# Substitutions in a nanobody against an HK97 gp10 family phage protein

Target, an HK97 gp10 family phage protein from Archangiaceae: MPPRRNSRIRVKMKVDVRPLRLLRDNAQQVLRALDHPLRDAARLILDISLFFVPRGGAPGDPLNLADTAFLDGPFFNPERKSSTWTCGYAHPAAGAIHQGFHWGDALKPPPDFLRRATKGISRQLKKGVGTVLMQEIAKLTS

Starting nanobody, numbered sequentially along the chain: QVQLQESGGGLVQAGGSLRLSCAASGSIGRIDFMGWYRQAPGKQREFVAISASGTNYYAGSVKGRFTISRDNAKNTVYLQMNSLEPEDTAVYYCNVFQILTYYWGQGTQVTVSA

The two are predicted to dock like this:
């Protein structure tokens, strides 16, 4: 049986300011203004996802996912004028993938728990990004 | 921007109950997320509960014992804490997440004695 693969689960939040000229022409200032807001949004996703995260069974169980929470960013892309923040969980069994037996056939980390947390607040996240961008427009035109 | 004022902390014996309140001011519209975090001595601040539009979320350690609720007309969030144990002893912080920004209160002490 082949070993299990790493089931790292992540969500990326990307803001691309190319579609609006005023924002695109001031991308560095605008994207920098989103650093803390996007980080805080990613943290909120992780906190809400703790409601959905499956509890590990035994000590040392690779499903002890809560301990693998991570938050990474910002990642700026100057050519695409975008900023990305990433959050998620890193499965502790990544180094256990070896050639050999397929152990426990269809068992996967439930892929939905981070997505469910994100879906539950996605409208407010999109609205909040829009509001920050409008605030930056106001600064640029004052 | 948003100011938060907590109340309701105090000393209680194990098995007892407390109700925390937190009023937000300085907001014009409906607040998206209101919640509670806590920090015990020597530990990092941890998530307790958050109330979003139509849905409440709880940390596993308090689920079934704590209930979050809110009064949107008053921009106030409540935390009903039942079956309190000494490990619930902490400073409880109210928080608001609005326009992708966390706002924090100064905290209220909850002490649960054996």
């Amino acid at each position: 049986m082949p070993p299990r693969r790493n089931s790292r689960i992540r969500v990326k939040m990307k803001v691309d300011v190319r579609p609006l000229r005023l924002l695109r022409d001031n991308a560095q200032q605008v994207l920098r203004a989103l650093d803390h807001p996007l980080r805080d949004a990613a943290r909120l996703i992780l906190d809400i996802s703790l409601f959905f995260v499956p509890r590990g069974g035994a000590p040392g169980d690779p499903l002890n996912l809560a301990d693998t929470a991570f938050l990474d960013g910002p990642f700026f892309n100057p050519e695409r004028k975008s900023s990305t923040w990433t959050c998620g969980y890193a499965h502790p069994a990544a180094g256990a993938i070896h050639q050999g037996f397929h152990w426990g056939d269809a068992l996967k980390p439930p892929p939905d728990f981070l997505r469910r947390a994100t879906k539950g607040i996605s409208r407010q996240l999109k609205k909040g990004v829009g509001t920050v961008l409008m605030q930056e427009i106001a600064k640029l035109t004052s | 921007q948003v100011q938060l004022q907590e109340s309701g902390g105090g000393l209680v014996q194990a098995g007892g109950s407390l109700r925390l309140s937190c009023a937000a001011s300085g907001s014009i519209g409906r607040i998206d997320f209101m919640g509670w975090y806590r920090q015990a001595p020597g530990k990092q601040r941890e998530f307790v509960a958050i109330s979003a539009s139509g849905t409440n979320y709880y940390a596993g350690s308090v689920k079934g014992r704590f209930t979050i609720s809110r009064d949107n007309a008053k921009n106030t969030v409540y935390l009903q804490m039942n079956s309190l144990e000494p490990e619930d002893t902490a400073v409880y912080y109210c928080n608001v997440f609005q326009i992708l920004t966390y706002y924090w209160g100064q905290g209220t002490q909850v002490t649960v004695s054996a």

All structures and binding effects described here were predicted by computation, not measured.

## Design 1: Y58L + F97V + Y102R

In terms of predicted binding, Y58L + F97V + Y102R was a large step backward from the parent, the starting nanobody. No reliable pose emerged. In the parent's CDR3, F97 lay against target D40, A41 and L44, and Y102 against D40, R43 and L44, while CDR2 residue Y58 grazed target F51. Removing these rings together probably cost too much packing surface.

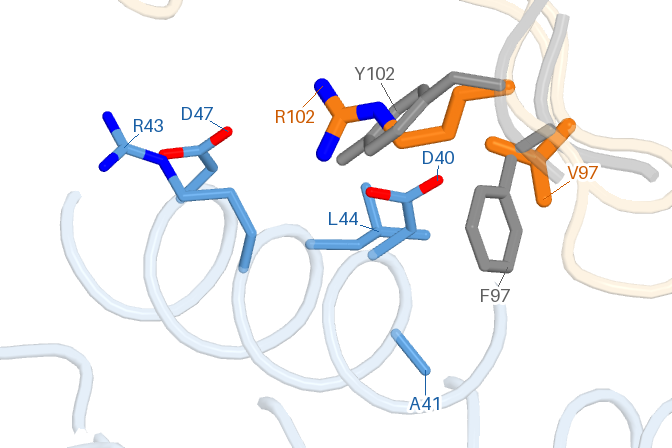
Y102R and F97V near target D40, A41, R43, L44 and D47, with old side chains gray, new ones orange and target residues blue. Dashes in these pictures mark polar contacts in a single prediction; some don't hold up in repeat predictions, and the text doesn't count them.

## Design 2: S53D + Y58W

The modeled complex suggested that S53D + Y58W tightened binding, and this design became the parent. In CDR2, W58 packed against target F51, which tyrosine had only brushed, while binder K63 lost its contact there. D53 made no lasting contact, whereas serine had grazed target Q124. The larger ring was a plausible, though unisolated, source of the gain.

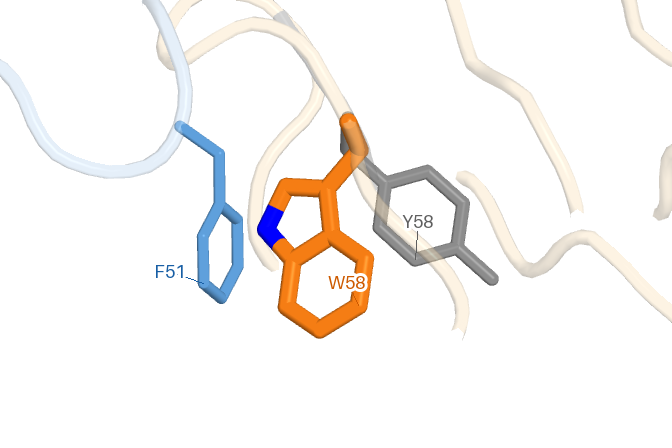
Y58W beside target F51.

## Design 3: Y57I + W58L + L100I

Y57I + W58L + L100I greatly weakened the predicted interaction and left no dependable pose. The parent's Y57 covered target I48, F51 and F52, with W58 also on F51, so smaller aliphatic side chains may have served this aromatic patch poorly. CDR3 residue L100 had rested on target P37, L125, G128 and V129.

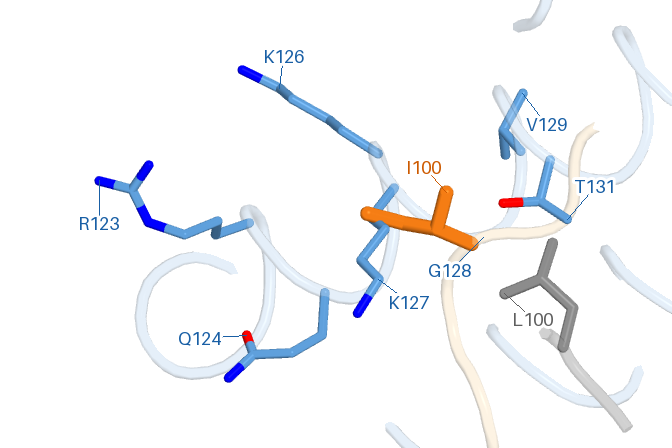
L100I, laid onto the parent's pose, near target Q124, K127, G128, V129 and T131.

## Design 4: F33H + Y57F + L100I

With F33H + Y57F + L100I, the nanobody was predicted to be a much weaker binder. CDR1 residue F33 had packed against target L44, I121 and Q124, but the more polar histidine only skimmed L44, I48 and I121. Binder I50 also left target I48. F57 and I100 kept their predecessors' partners, and binder Y102 gained hydrogen bonds, so the contacts did not readily explain so large a loss.

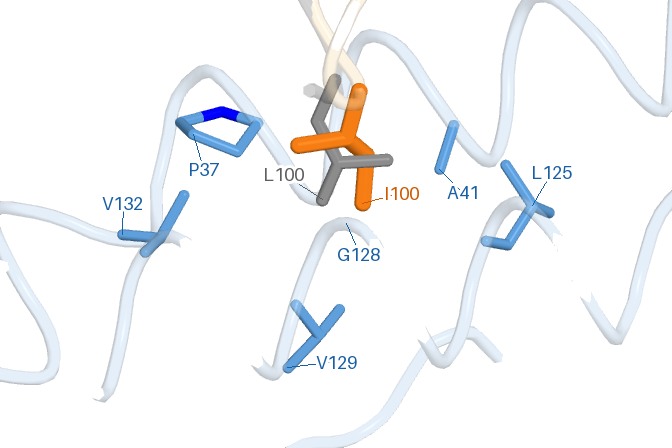
L100I among target P37, A41, L125, G128, V129 and V132.

## Design 5: W58Y + Y102R

Given W58Y + Y102R, computed binding dropped. The restored tyrosine made only glancing contact with target F51, and binder K63 returned there. R102 stayed against target D40 and formed a salt bridge with D47, but lost the tyrosine's hydrogen bond to the L44 backbone. The new charge pair apparently did not offset these losses.

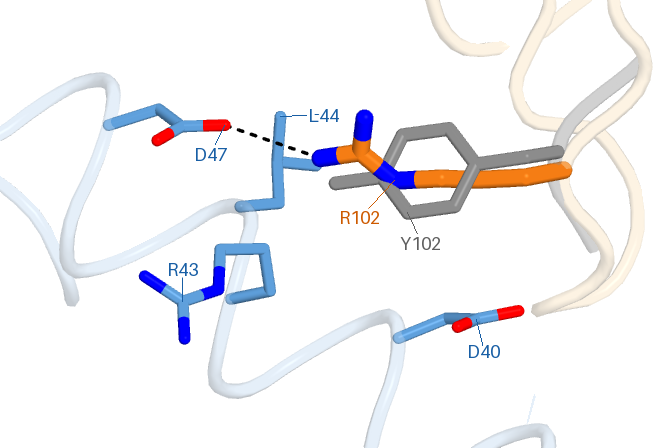
Y102R near target D40, R43, L44 and D47.

## Design 6: I50V + L100F

Introducing I50V + L100F sharply lowered predicted affinity, and the complex could not be modeled with confidence. Valine shortened the CDR2 side chain that had met target I48, while phenylalanine added bulk where leucine had sat against target P37, L125, G128 and V129. Either could have disturbed the fit.

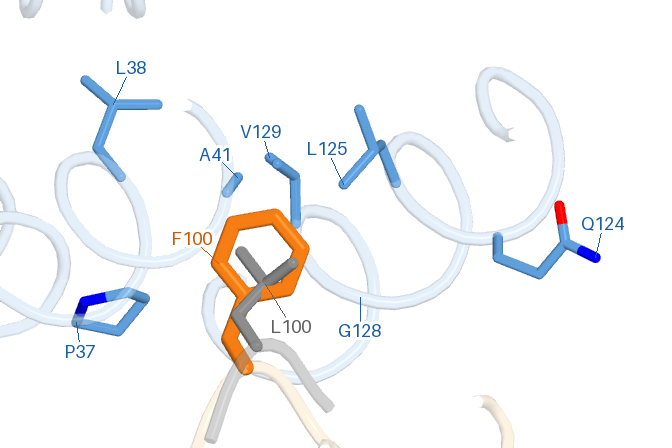
L100F near target P37, L38, A41, L125, G128 and V129.

## Design 7: W58L + L100I

In modeled binding, W58L + L100I was a step down from the parent. L58 scarcely reached target F51, and binder I50 lost target I48, although I100 kept leucine's partners and added V132. As in design 5, giving up W58 accompanied a loss. Design 3 differed only by also carrying Y57I and had no reliable pose, implicating Y57 as an anchor.

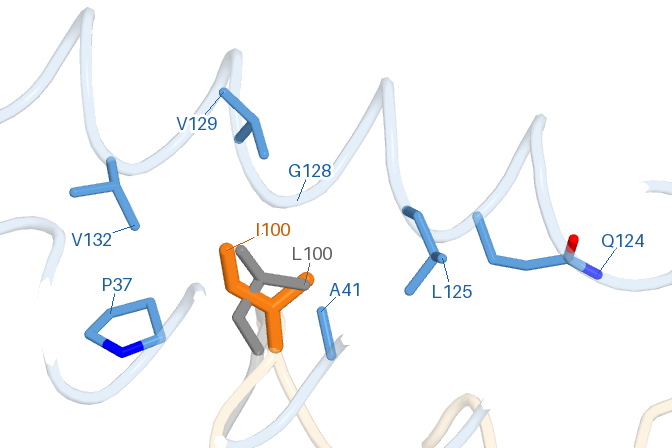
L100I beside target P37, A41, L125, G128, V129 and V132.

## Design 8: D32E + Y102W

The model suggested that D32E + Y102W left binding essentially unchanged, and the parent was retained. CDR1 residue D32 had packed on target Q124 and formed a salt bridge with K127, whereas the longer glutamate only brushed both. W102 lay against target D40 and L44 without tyrosine's hydrogen bond. The substitutions may have been individually minor or may have offset each other.

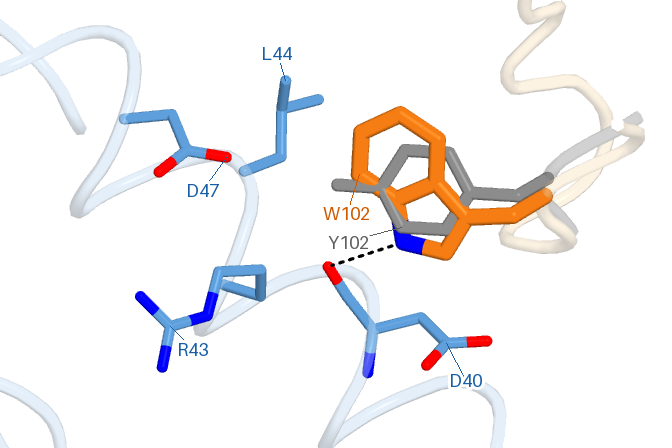
Y102W near target D40, R43, L44 and D47.

## Design 9: D32E + I99H + L100K

D32E + I99H + L100K severely weakened the computed interaction, and no credible pose remained. D32E had been tolerated in design 8, which pointed toward CDR3. There, histidine replaced the isoleucine resting on target T131, and lysine brought a charge to L100's nonpolar site, where burying it would probably be costly.

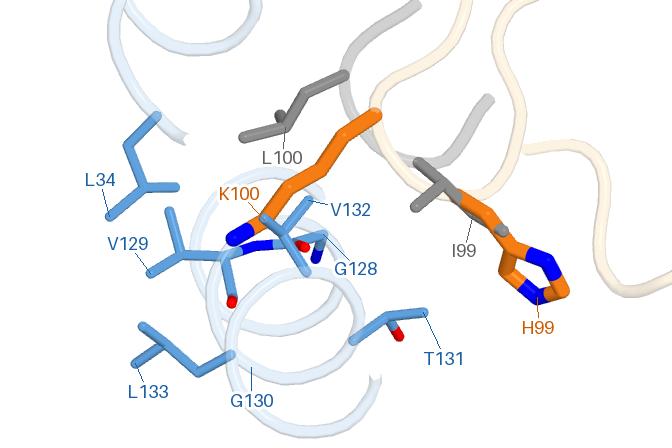
L100K and I99H, laid onto the parent's pose, near target L34, G128, V129, T131 and V132.

## Design 10: Y57H + F97Y + I99P

Swapping in Y57H + F97Y + I99P gave a far weaker predicted binder with no trustworthy pose. Histidine offered a smaller, more polar ring to target I48, F51 and F52. Tyrosine added a hydroxyl near target A41 and L44, and proline constrained the CDR3 backbone beside target T131. Their effects could not be separated.

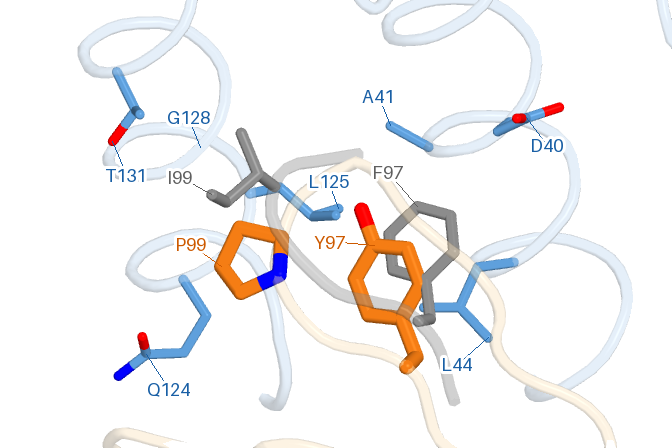
F97Y and I99P near target D40, A41, L44, Q124, L125 and T131.

## Design 11: F33E + Y57I

Predicted binding fell steeply with F33E + Y57I, and the pose was again uncertain. Glutamate placed a charge where phenylalanine had met nonpolar target L44 and I121. Y57I removed the ring from the target's F51 and F52 patch, as in design 3, and might alone have explained the loss.

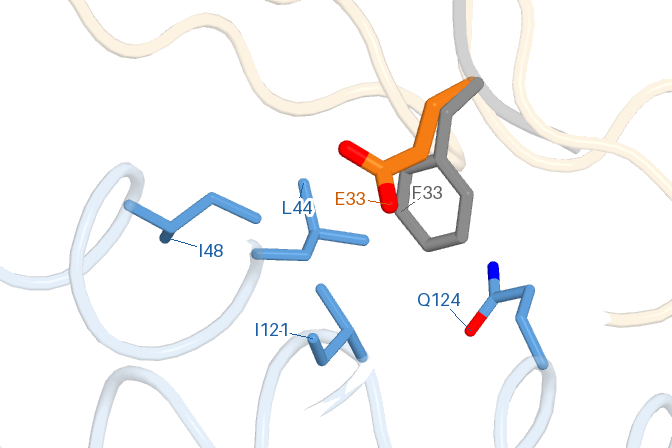
F33E, laid onto the parent's pose, near target L44, I48, I121 and Q124.

## Design 12: G29D + F33P + Y102F

Introducing G29D + F33P + Y102F raised predicted affinity, and this design replaced design 2 as the parent. In CDR1, D29 formed a salt bridge with target K127, where glycine had made no steady contact. Binder D53 now paired with target R123, while D32 stopped packing on Q124. P33 retained only target Q124, showing that a large ring was dispensable there. F102 packed against target D40, R43 and L44, and its backbone hydrogen-bonded to D40. Complementing the target's basic residues plausibly contributed to the gain.

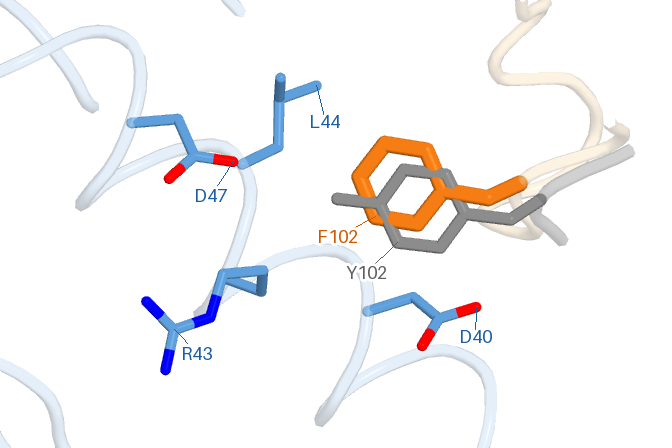
Y102F beside target D40, R43, L44 and D47.

## Design 13: D29N + I99P + L100F

For predicted binding, D29N + I99P + L100F was a setback relative to the parent. Neutral N29 lost the salt bridge with target K127. P99 kept target T131, and F100 added L34, L38, A41 and V132 to leucine's partners. Phenylalanine could therefore fit in this background, but the broader packing apparently did not compensate for the lost charge pair or an altered loop.

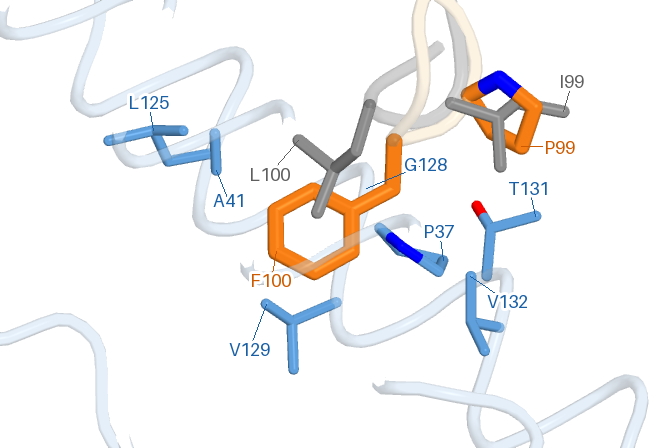
L100F and I99P near target P37, A41, L125, G128, V129, T131 and V132.

## Design 14: P33G + Y57F

Modeling suggested that P33G + Y57F loosened binding considerably, with no convincing pose. Glycine removed the side chain resting on target Q124 and may have made CDR1 too flexible. F57 lacked only the hydroxyl of the tyrosine on target I48, F51 and F52, but it had also accompanied a large loss in design 4.

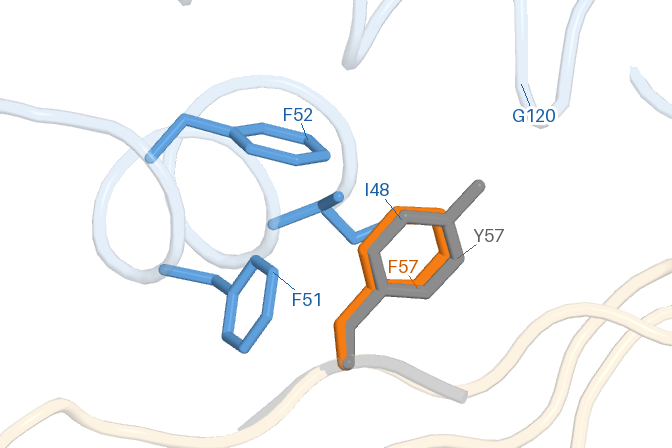
Y57F beside target I48, F51, F52 and G120.

## Design 15: T101K + F102N

T101K + F102N strengthened the predicted interaction and was carried forward. In CDR3, threonine had grazed target D40, and K101 made no persistent contact. N102 only brushed D40, giving up the ring's packing and the backbone hydrogen bond. Elsewhere, binder P33 gained target L44, D53 packed against R123, and F97 reached Q124. The substituted residues' contacts did not explain the gain, which may have reflected a shift in how the nanobody sat.

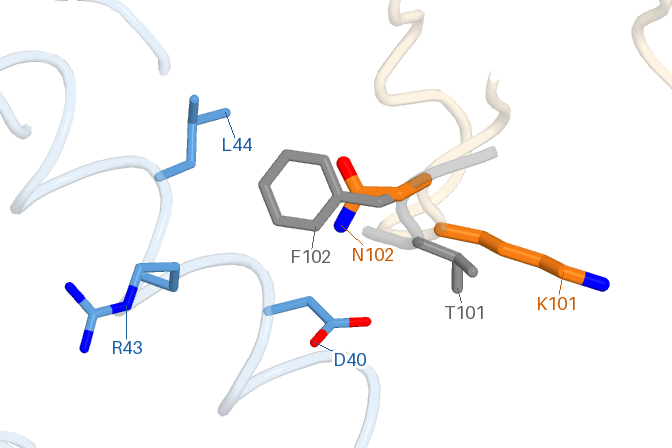
F102N and T101K near target D40, R43 and L44.

## Final design and target preferences

Design 15 was the best overall, with a confidently modeled interface and far stronger predicted binding than the start. It carried G29D + F33P + S53D + Y58W + T101K + Y102N.

Final sequence: QVQLQESGGGLVQAGGSLRLSCAASGSIDRIDPMGWYRQAPGKQREFVAISADGTNYWAGSVKGRFTISRDNAKNTVYLQMNSLEPEDTAVYYCNVFQILKNYWGQGTQVTVSA

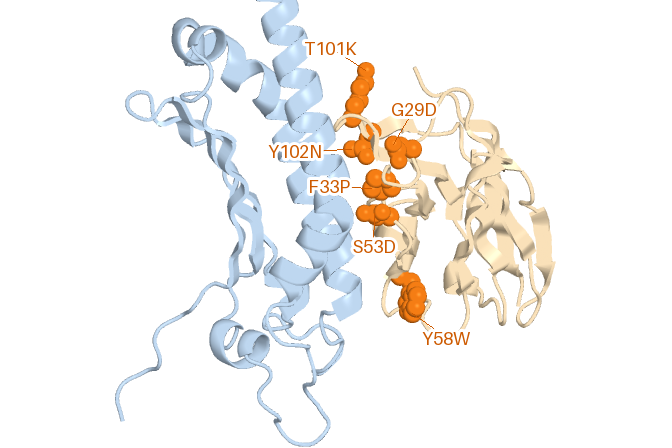
The final complex, with the target pale blue, the binder pale orange and side chains differing from the start as orange spheres.

The predictions favored nonpolar packing along the target's helices, with acidic binder residues facing its basic ones. Binder Y57 and W58 supplied aromatic rings to target F51, with Y57 also covering I48 and F52, and I50 meeting I48. In CDR3, F97 lay on target D40, A41, L44 and Q124, I99 on T131, and L100 on P37, L125, G128 and V129. Binder D29 and D53 paired with target K127 and R123, respectively, although binder R30 remained close to the like-charged R123. Framework Y37 and F47, never varied, both met target D47.

Compact residues sufficed at binder positions 33 (proline) and 102 (asparagine). The predictions argued against replacing Y57, shrinking W58 or neutralizing D29. Designs that altered I50, F97, I99 or L100, or placed histidine, glutamate or glycine at position 33, also lost predicted affinity. Because substitutions always came in combination, these preferences were mostly inferences rather than isolated effects.